Scientist: The target is a PqqD family protein from Eubacterium: MKIKQGFILRNVAGNNVVVPVGEATIDFNGMMSLNETGAFLFEKMIEGTTKEQLIEQLMSQYEIDADTAKNDVEEFIEKVKKENLFE

The starting nanobody, numbered sequentially along its chain, is: EVQLVESGGGLVQPGGSLRLSCAASGFTFDDYLMSWVRQAPGKGLEWVAVIHDDSSEADYVDSVKGRFTISRDNAKKSLYLQMNSLRAEDTAVYYCARLPIGGVVFVSFDDVRGQGTLVTVSS

Here is the predicted structure of the unmutated complex.
């Protein structure tokens, strides 16, 4: 899983916004607002990752069990996929 | 009904300045990040700047850093963009937009922007 070129993540006083730049503005007429967990996962997706790596990284970063991490990661992946942000 | 009304656009020479305003109503202004976006002729919507709900921090697209300043006045429910050292490539219709805080939310510019104000930078 990897985010398309032309999307950047900005943090403004703890609030996270994904914005299109360059050619991505042609196909993406909006922005995403992300919570802290969403921004953490999105940064890994920019570099390219797997669902299993995301679950492990979320558990390592936060004190949550594997089932909670899996559900959160799957929910987030579906939201990103719905907006057609994956390569 | 959510309303965002942009104003302050006009014709200006390169190197000049303009101040844009956005009047907001129909929602709790203080609870949202606010943003400026722009659309040059024949192009998609480009994010320009965003400001935190309490004005504590702002961020800008690289092409306008050092030239543009976003600000807000929560008491007046208003958003501003001070544009200095304007260039021909800054010619666009400028829109303000609101962004929710928290959660994971996609925000379409068609649903959350006003009608825009035209800025033309030309000799």
């Amino acid at each position: 899983m990897k985010i398309k070129q032309g999307f950047i993540l900005r943090n403004v006083a703890g609030n996270n916004v994904v914005v299109p730049v360059g050619e991505a503005t042609i196909d993406f007429n909006g922005m995403m607002s992300l919570n802290e967990t969403g921004a953490f996962l999105f940064e890994k997706m920019i570099e390219g990752t797997t669902k299993e790596q995301l679950i492990e990284q979320l558990m390592s970063q936060y004190e949550i069990d594997a089932d909670t991490a899996k559900n959160d990661v799957e929910e987030f992946i579906e939201k990103v996929k719905k907006e057609n942000l994956f390569e | 009904e959510v309303q965002l009304v942009e104003s302050g656009g006009g014709l200006v020479q390169p190197g000049g300045s303009l101040r844009l305003s956005c009047a907001a109503s129909g929602f709790t202004f203080d609870d949202y990040l606010m943003s400026w976006v722009r659309q040059a002729p024949g192009k998609g919507l480009e994010w320009v700047a965003v400001i935190h709900d309490d004005s504590s921090e702002a961020d800008y697209v690289d092409s306008v850093k050092g030239r543009f300043t976003i600000s807000r006045d929560n008491a007046k429910k208003s958003l501003y963009l001070q544009m200095n050292s304007l260039r021909a490539e800054d010619t666009a219709v400028y829109y303000c937009a609101r962004l929710p805080i928290g959660g994971v939310v996609f925000v379409s510019f068609d649903d959350v922007r006003g009608q825009g104000t035209l800025v033309t930078v030309s000799s």

Colleague: All structures and effects of sequence changes here are computed rather than measured.

Scientist: Does E57D, in the binder's CDR2, damage the interface?

Colleague: No, predicted binding holds. Aspartate is shorter than glutamate but still touches target V12 and A13 and hydrogen-bonds to the A13 backbone. With nothing gained, E57 stays.

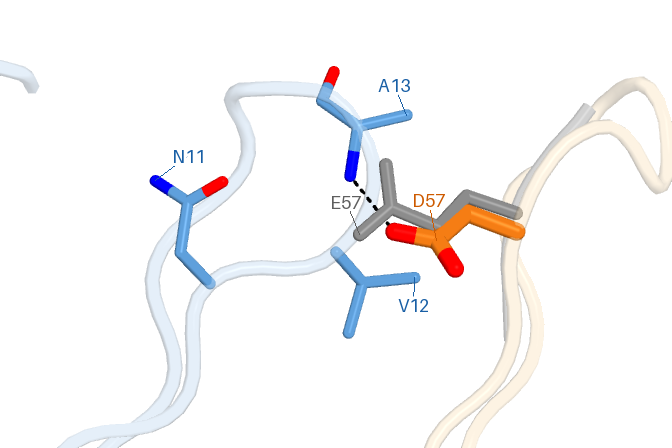
E57D near target N11, V12 and A13, with the old side chain gray, the new one orange and the target residues blue. Dashes in these pictures mark polar contacts in a single prediction; some don't hold up in repeat predictions, and the text doesn't count them.

Scientist: Is I101R, in CDR3, a downgrade from the starting design?

Colleague: No, it is predicted to be a lateral move. Arginine rests against target N15 as isoleucine does, and its charge finds no partner. Binder G102 gains a backbone hydrogen bond to target S33, while binder L99 loses touch with target V17. I101 stays.

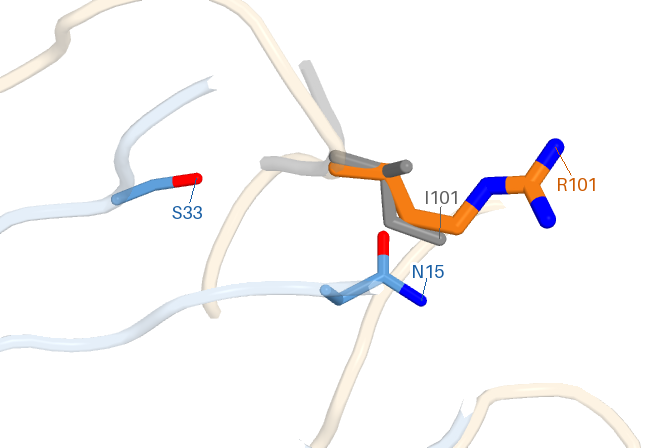
I101R with target N15 and S33.

Scientist: What verdict would you give F109W, also in CDR3?

Colleague: Favourable; predicted binding goes up. Tryptophan keeps the backbone hydrogen bond with target N29 and the contacts with N29, G30 and M31, and also reaches V19. Its larger ring may cover this surface better, though several neighbouring contacts shift too. W109 is carried forward.

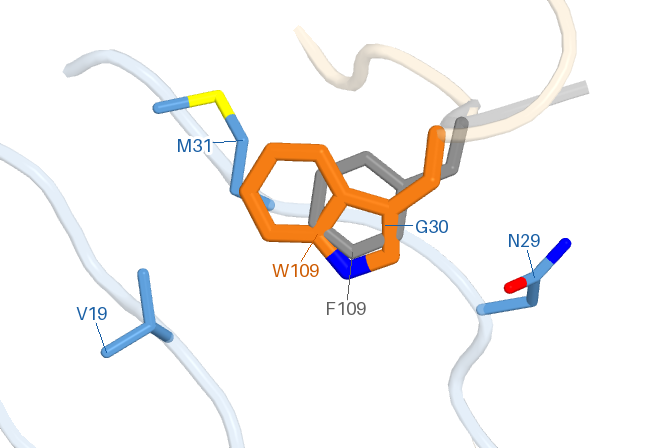
F109W with target V19, N29, G30 and M31.

Scientist: Is H52Y in CDR2, together with F106W in CDR3, better, worse or the same as the best design so far?

Colleague: Better, by prediction. Y52 keeps touching target A13 and trades histidine's hydrogen bond to N15 for packing against it. W106 retains phenylalanine's contacts with target F28, G30, M32 and E83, and adds M31. More aromatic surface plausibly helps, but this step cannot separate the two replacements. Both are kept.

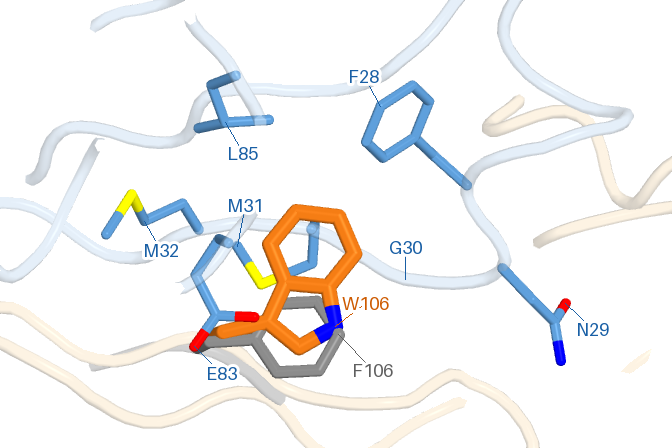
F106W with target F28, G30, M31, M32 and E83.

Scientist: Does S56N, in CDR2, harm the interface?

Colleague: No, it is predicted to benefit binding, and it is kept. The local contacts don't explain why: serine only grazes target A13, and asparagine has no lasting contact. The effect may be indirect. Binder P100 now leans on target S33, and binder W109 regains a contact with target V19 that comes and goes, while binder E57 loses target V12.

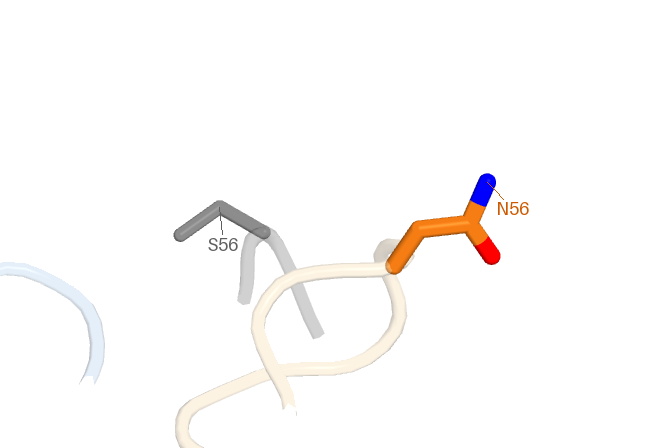
S56N, with the old binder laid onto the new pose and no target residue close enough to draw.

Scientist: Should Y52L be considered a downgrade?

Colleague: No, essentially a sideways move in the predictions. Leucine keeps the contact with target A13 and gives up N15, which suggests that touching N15 from here matters little. Y52 stays.

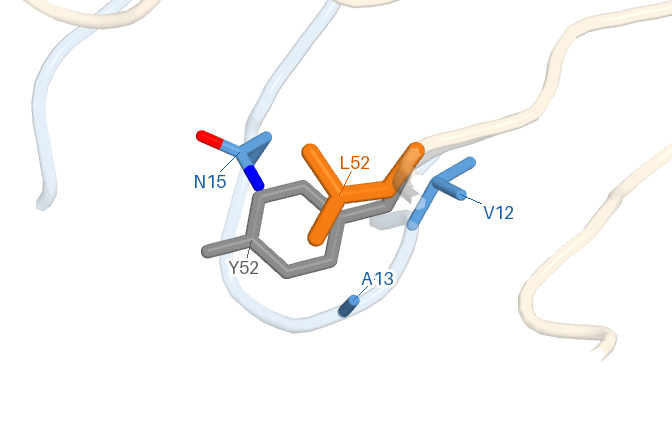
Y52L with target V12, A13 and N15.

Scientist: What is your verdict on W109Y?

Colleague: Unfavourable; predicted binding goes down. Tyrosine preserves the backbone bond to target N29 and the contacts from N29 to M31, but misses V19, and binder P100 no longer leans on target S33. Both phenylalanine and tyrosine trail tryptophan here, so the site seems to prefer the broader double ring. W109 stays.

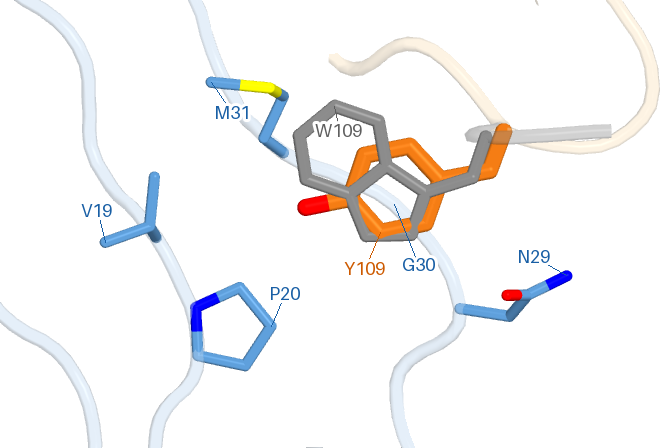
W109Y with target V19, P20, N29, G30 and M31.

Scientist: Is Y52K better, worse or the same as the best design so far?

Colleague: About the same, as modelled. Like leucine, lysine touches target A13 and lets go of N15. Aromatic, aliphatic and charged side chains fare alike, so this position looks permissive. Y52 remains.

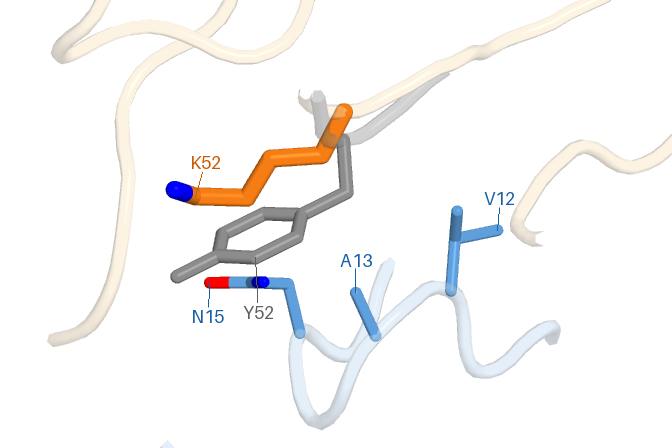
Y52K with target V12, A13 and N15.

Scientist: Does combining L33W in CDR1 with V107E in CDR3 damage the interface?

Colleague: Yes, predicted binding suffers greatly. Beforehand, L33 touches target N15, while V107 lies against target M31 and pairs with its backbone. The variant cannot be placed reliably on the target, so its contacts are unknown. Tryptophan might crowd its site, or glutamate might put a charge against nonpolar methionine. Neither replacement is kept.

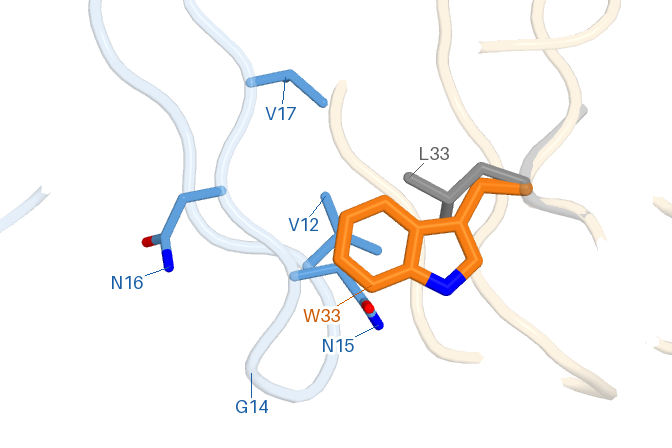
L33W, with the variant laid onto the earlier design's pose, near target V12, G14, N15, N16 and V17.

Scientist: Is Y52L together with W106S a downgrade?

Colleague: Yes, a large predicted downgrade. In the best design so far, W106 touches target F7, F28, G30, M31, M32 and E83. Serine keeps only E83, with a hydrogen bond to it. L52 touches target V12 and N15, and some packing elsewhere disappears. Since Y52L alone is neutral, losing tryptophan's hydrophobic bulk is the likely cause. Both replacements are dropped.

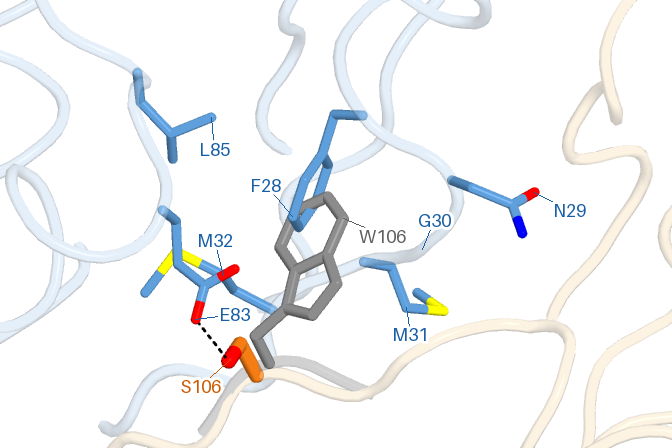
W106S with target F28, G30, M31, M32 and E83.

Scientist: How would you judge V107N?

Colleague: Very unfavourable; predicted binding falls sharply, and no dependable bound arrangement emerges. Asparagine could in principle make valine's backbone bond with target M31, so the side chain probably matters. Valine offers methionine a nonpolar surface and favours an extended strand, which asparagine and glutamate do less well. V107E could therefore account for the earlier paired result, though L33W is untested alone. V107 stays.

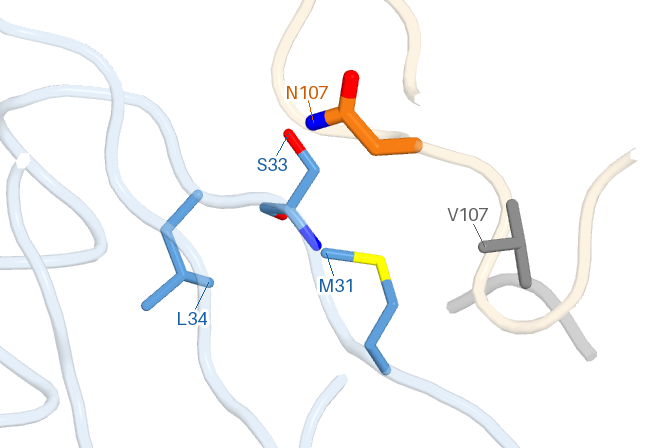
V107N, with the variant laid onto the earlier design's pose, near target M31, S33 and L34.

Scientist: Does D59Q, in CDR2, come out better, worse or the same?

Colleague: About the same in predicted binding. Aspartate's salt bridge with target R10 goes, but glutamine lies against R10 and V12 and hydrogen-bonds to the backbone of target N11. These contacts may make up for the lost charge pair. D59 stays.

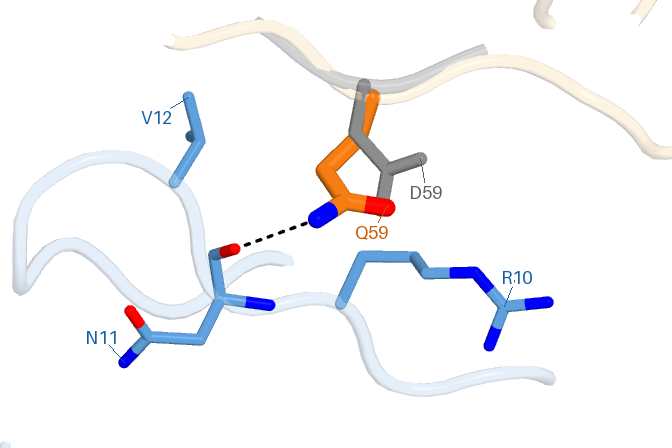
D59Q with target R10, N11 and V12.

Scientist: Does W106Y hurt the interface?

Colleague: Yes, binding is expected to suffer. Tyrosine still meets target F28, G30, M32 and E83 but not F7 or M31, and binder P100 loses its packing against target S33. A smaller aromatic ring appears to do only part of tryptophan's job, so W106 stays.

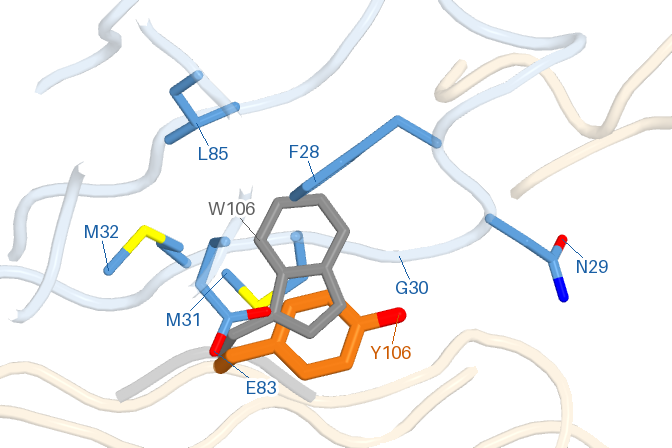
W106Y with target F28, G30, M31, M32 and E83.

Scientist: Would S108N, in CDR3, count as a downgrade?

Colleague: No, the prediction is a lateral move. Serine just brushes target N29 and G30, whereas asparagine hydrogen-bonds to N29, and binder W109 slips away from target V19. The changes may cancel, or the new bond may be worth little more than one to water. S108 stays.

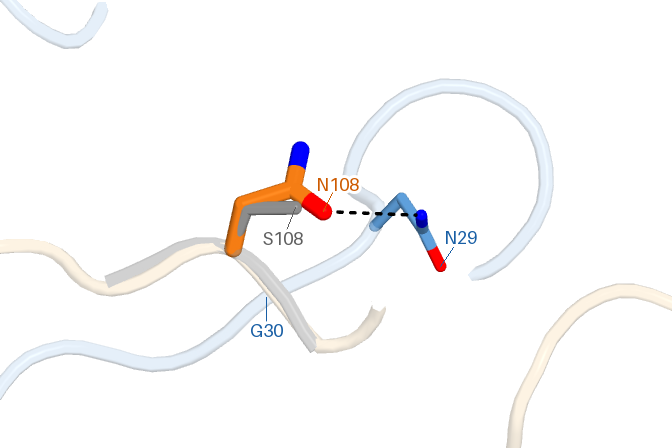
S108N with target N29 and G30.

Scientist: What verdict does W106R get?

Colleague: Strongly unfavourable; computed binding drops a long way. Arginine forms a salt bridge with target E83 and still touches F28 and M32, but loses F7, G30 and M31. Binder P100 again stops leaning on target S33. As with serine, a polar link to E83 seems a poor substitute for a broad ring on this largely hydrophobic patch. W106 is retained.

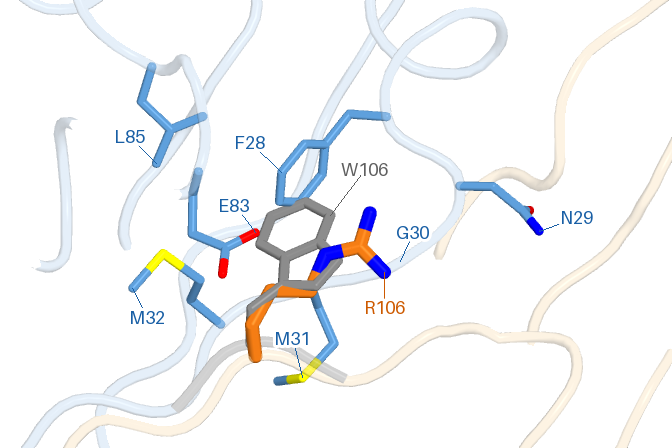
W106R with target F28, G30, M31, M32 and E83.

Scientist: Is P100N, in CDR3, better, worse or the same as the best design so far?

Colleague: Worse, by prediction. Proline sits against target S33 and hydrogen-bonds to it through the binder backbone. Asparagine holds no consistent contact, and binder W109 loses target V19. Proline's rigid ring may keep the loop shaped for the target's strand. P100 stays.

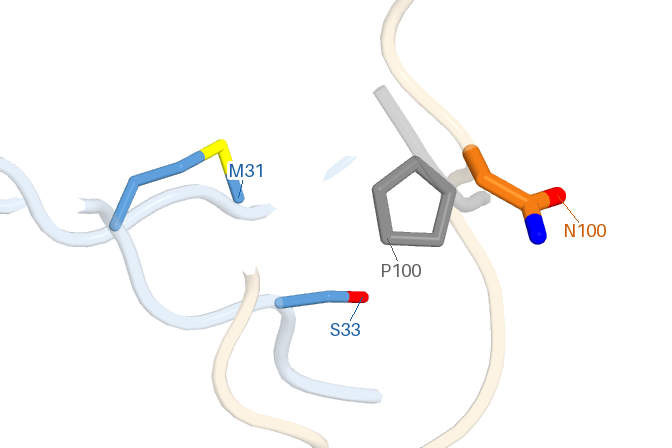
P100N with target M31 and S33.

Scientist: Does D59W damage the interface?

Colleague: Yes, predicted binding suffers badly. Tryptophan touches target R10 and V12 but forms no salt bridge. Glutamine loses that bridge without harm, so charge alone is not the explanation. Tryptophan also lacks glutamine's hydrogen bond to target N11 and may be too bulky here. D59 stays.

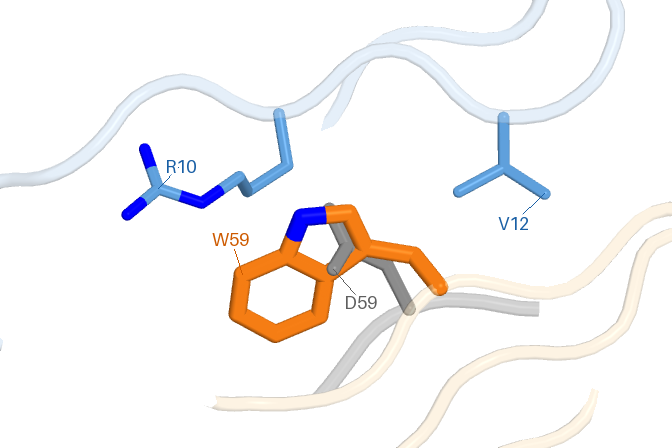
D59W with target R10 and V12.

Scientist: Which design is best overall?

Colleague: The one carrying H52Y, S56N, F106W and F109W. It is predicted to bind far better than the start, with a confidently modelled interface. Its sequence is: EVQLVESGGGLVQPGGSLRLSCAASGFTFDDYLMSWVRQAPGKGLEWVAVIYDDSNEADYVDSVKGRFTISRDNAKKSLYLQMNSLRAEDTAVYYCARLPIGGVVWVSWDDVRGQGTLVTVSS

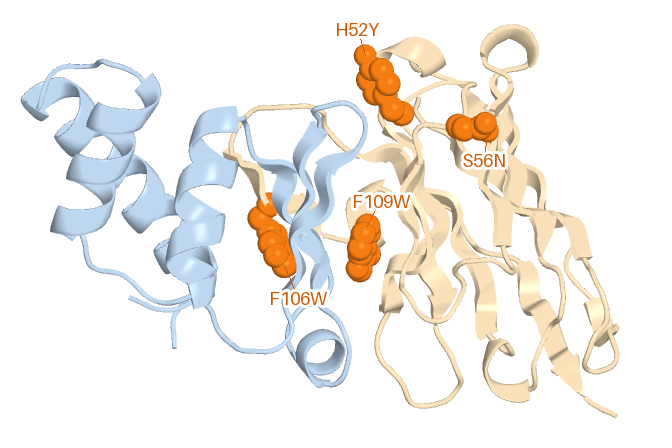
The whole final complex, with the target pale blue, the binder pale orange and the side chains that differ from the start as orange spheres.

Scientist: What does this target want from a binder?

Colleague: The predictions favour a CDR3 running along the target's strand, with binder G103, V105, V107 and W109 pairing backbone to backbone with target N35, S33, M31 and N29. They favour tryptophan at binder position 106, against the patch around target F28 and M32, and at 109, over target N29 to M31. Proline at binder position 100 and a nonpolar, strand-forming valine at 107 appear to support that arrangement.

In the binder's CDR2, they favour aspartate or glutamine at 59, facing target R10, and asparagine over serine at 56, for unclear reasons. Binder positions 52, 57, 101 and 108 tolerate the replacements tried. The predictions argue against smaller rings at 106 or 109 and asparagine at 100, and most strongly against serine or arginine at 106, a polar side chain at 107, and tryptophan at 59.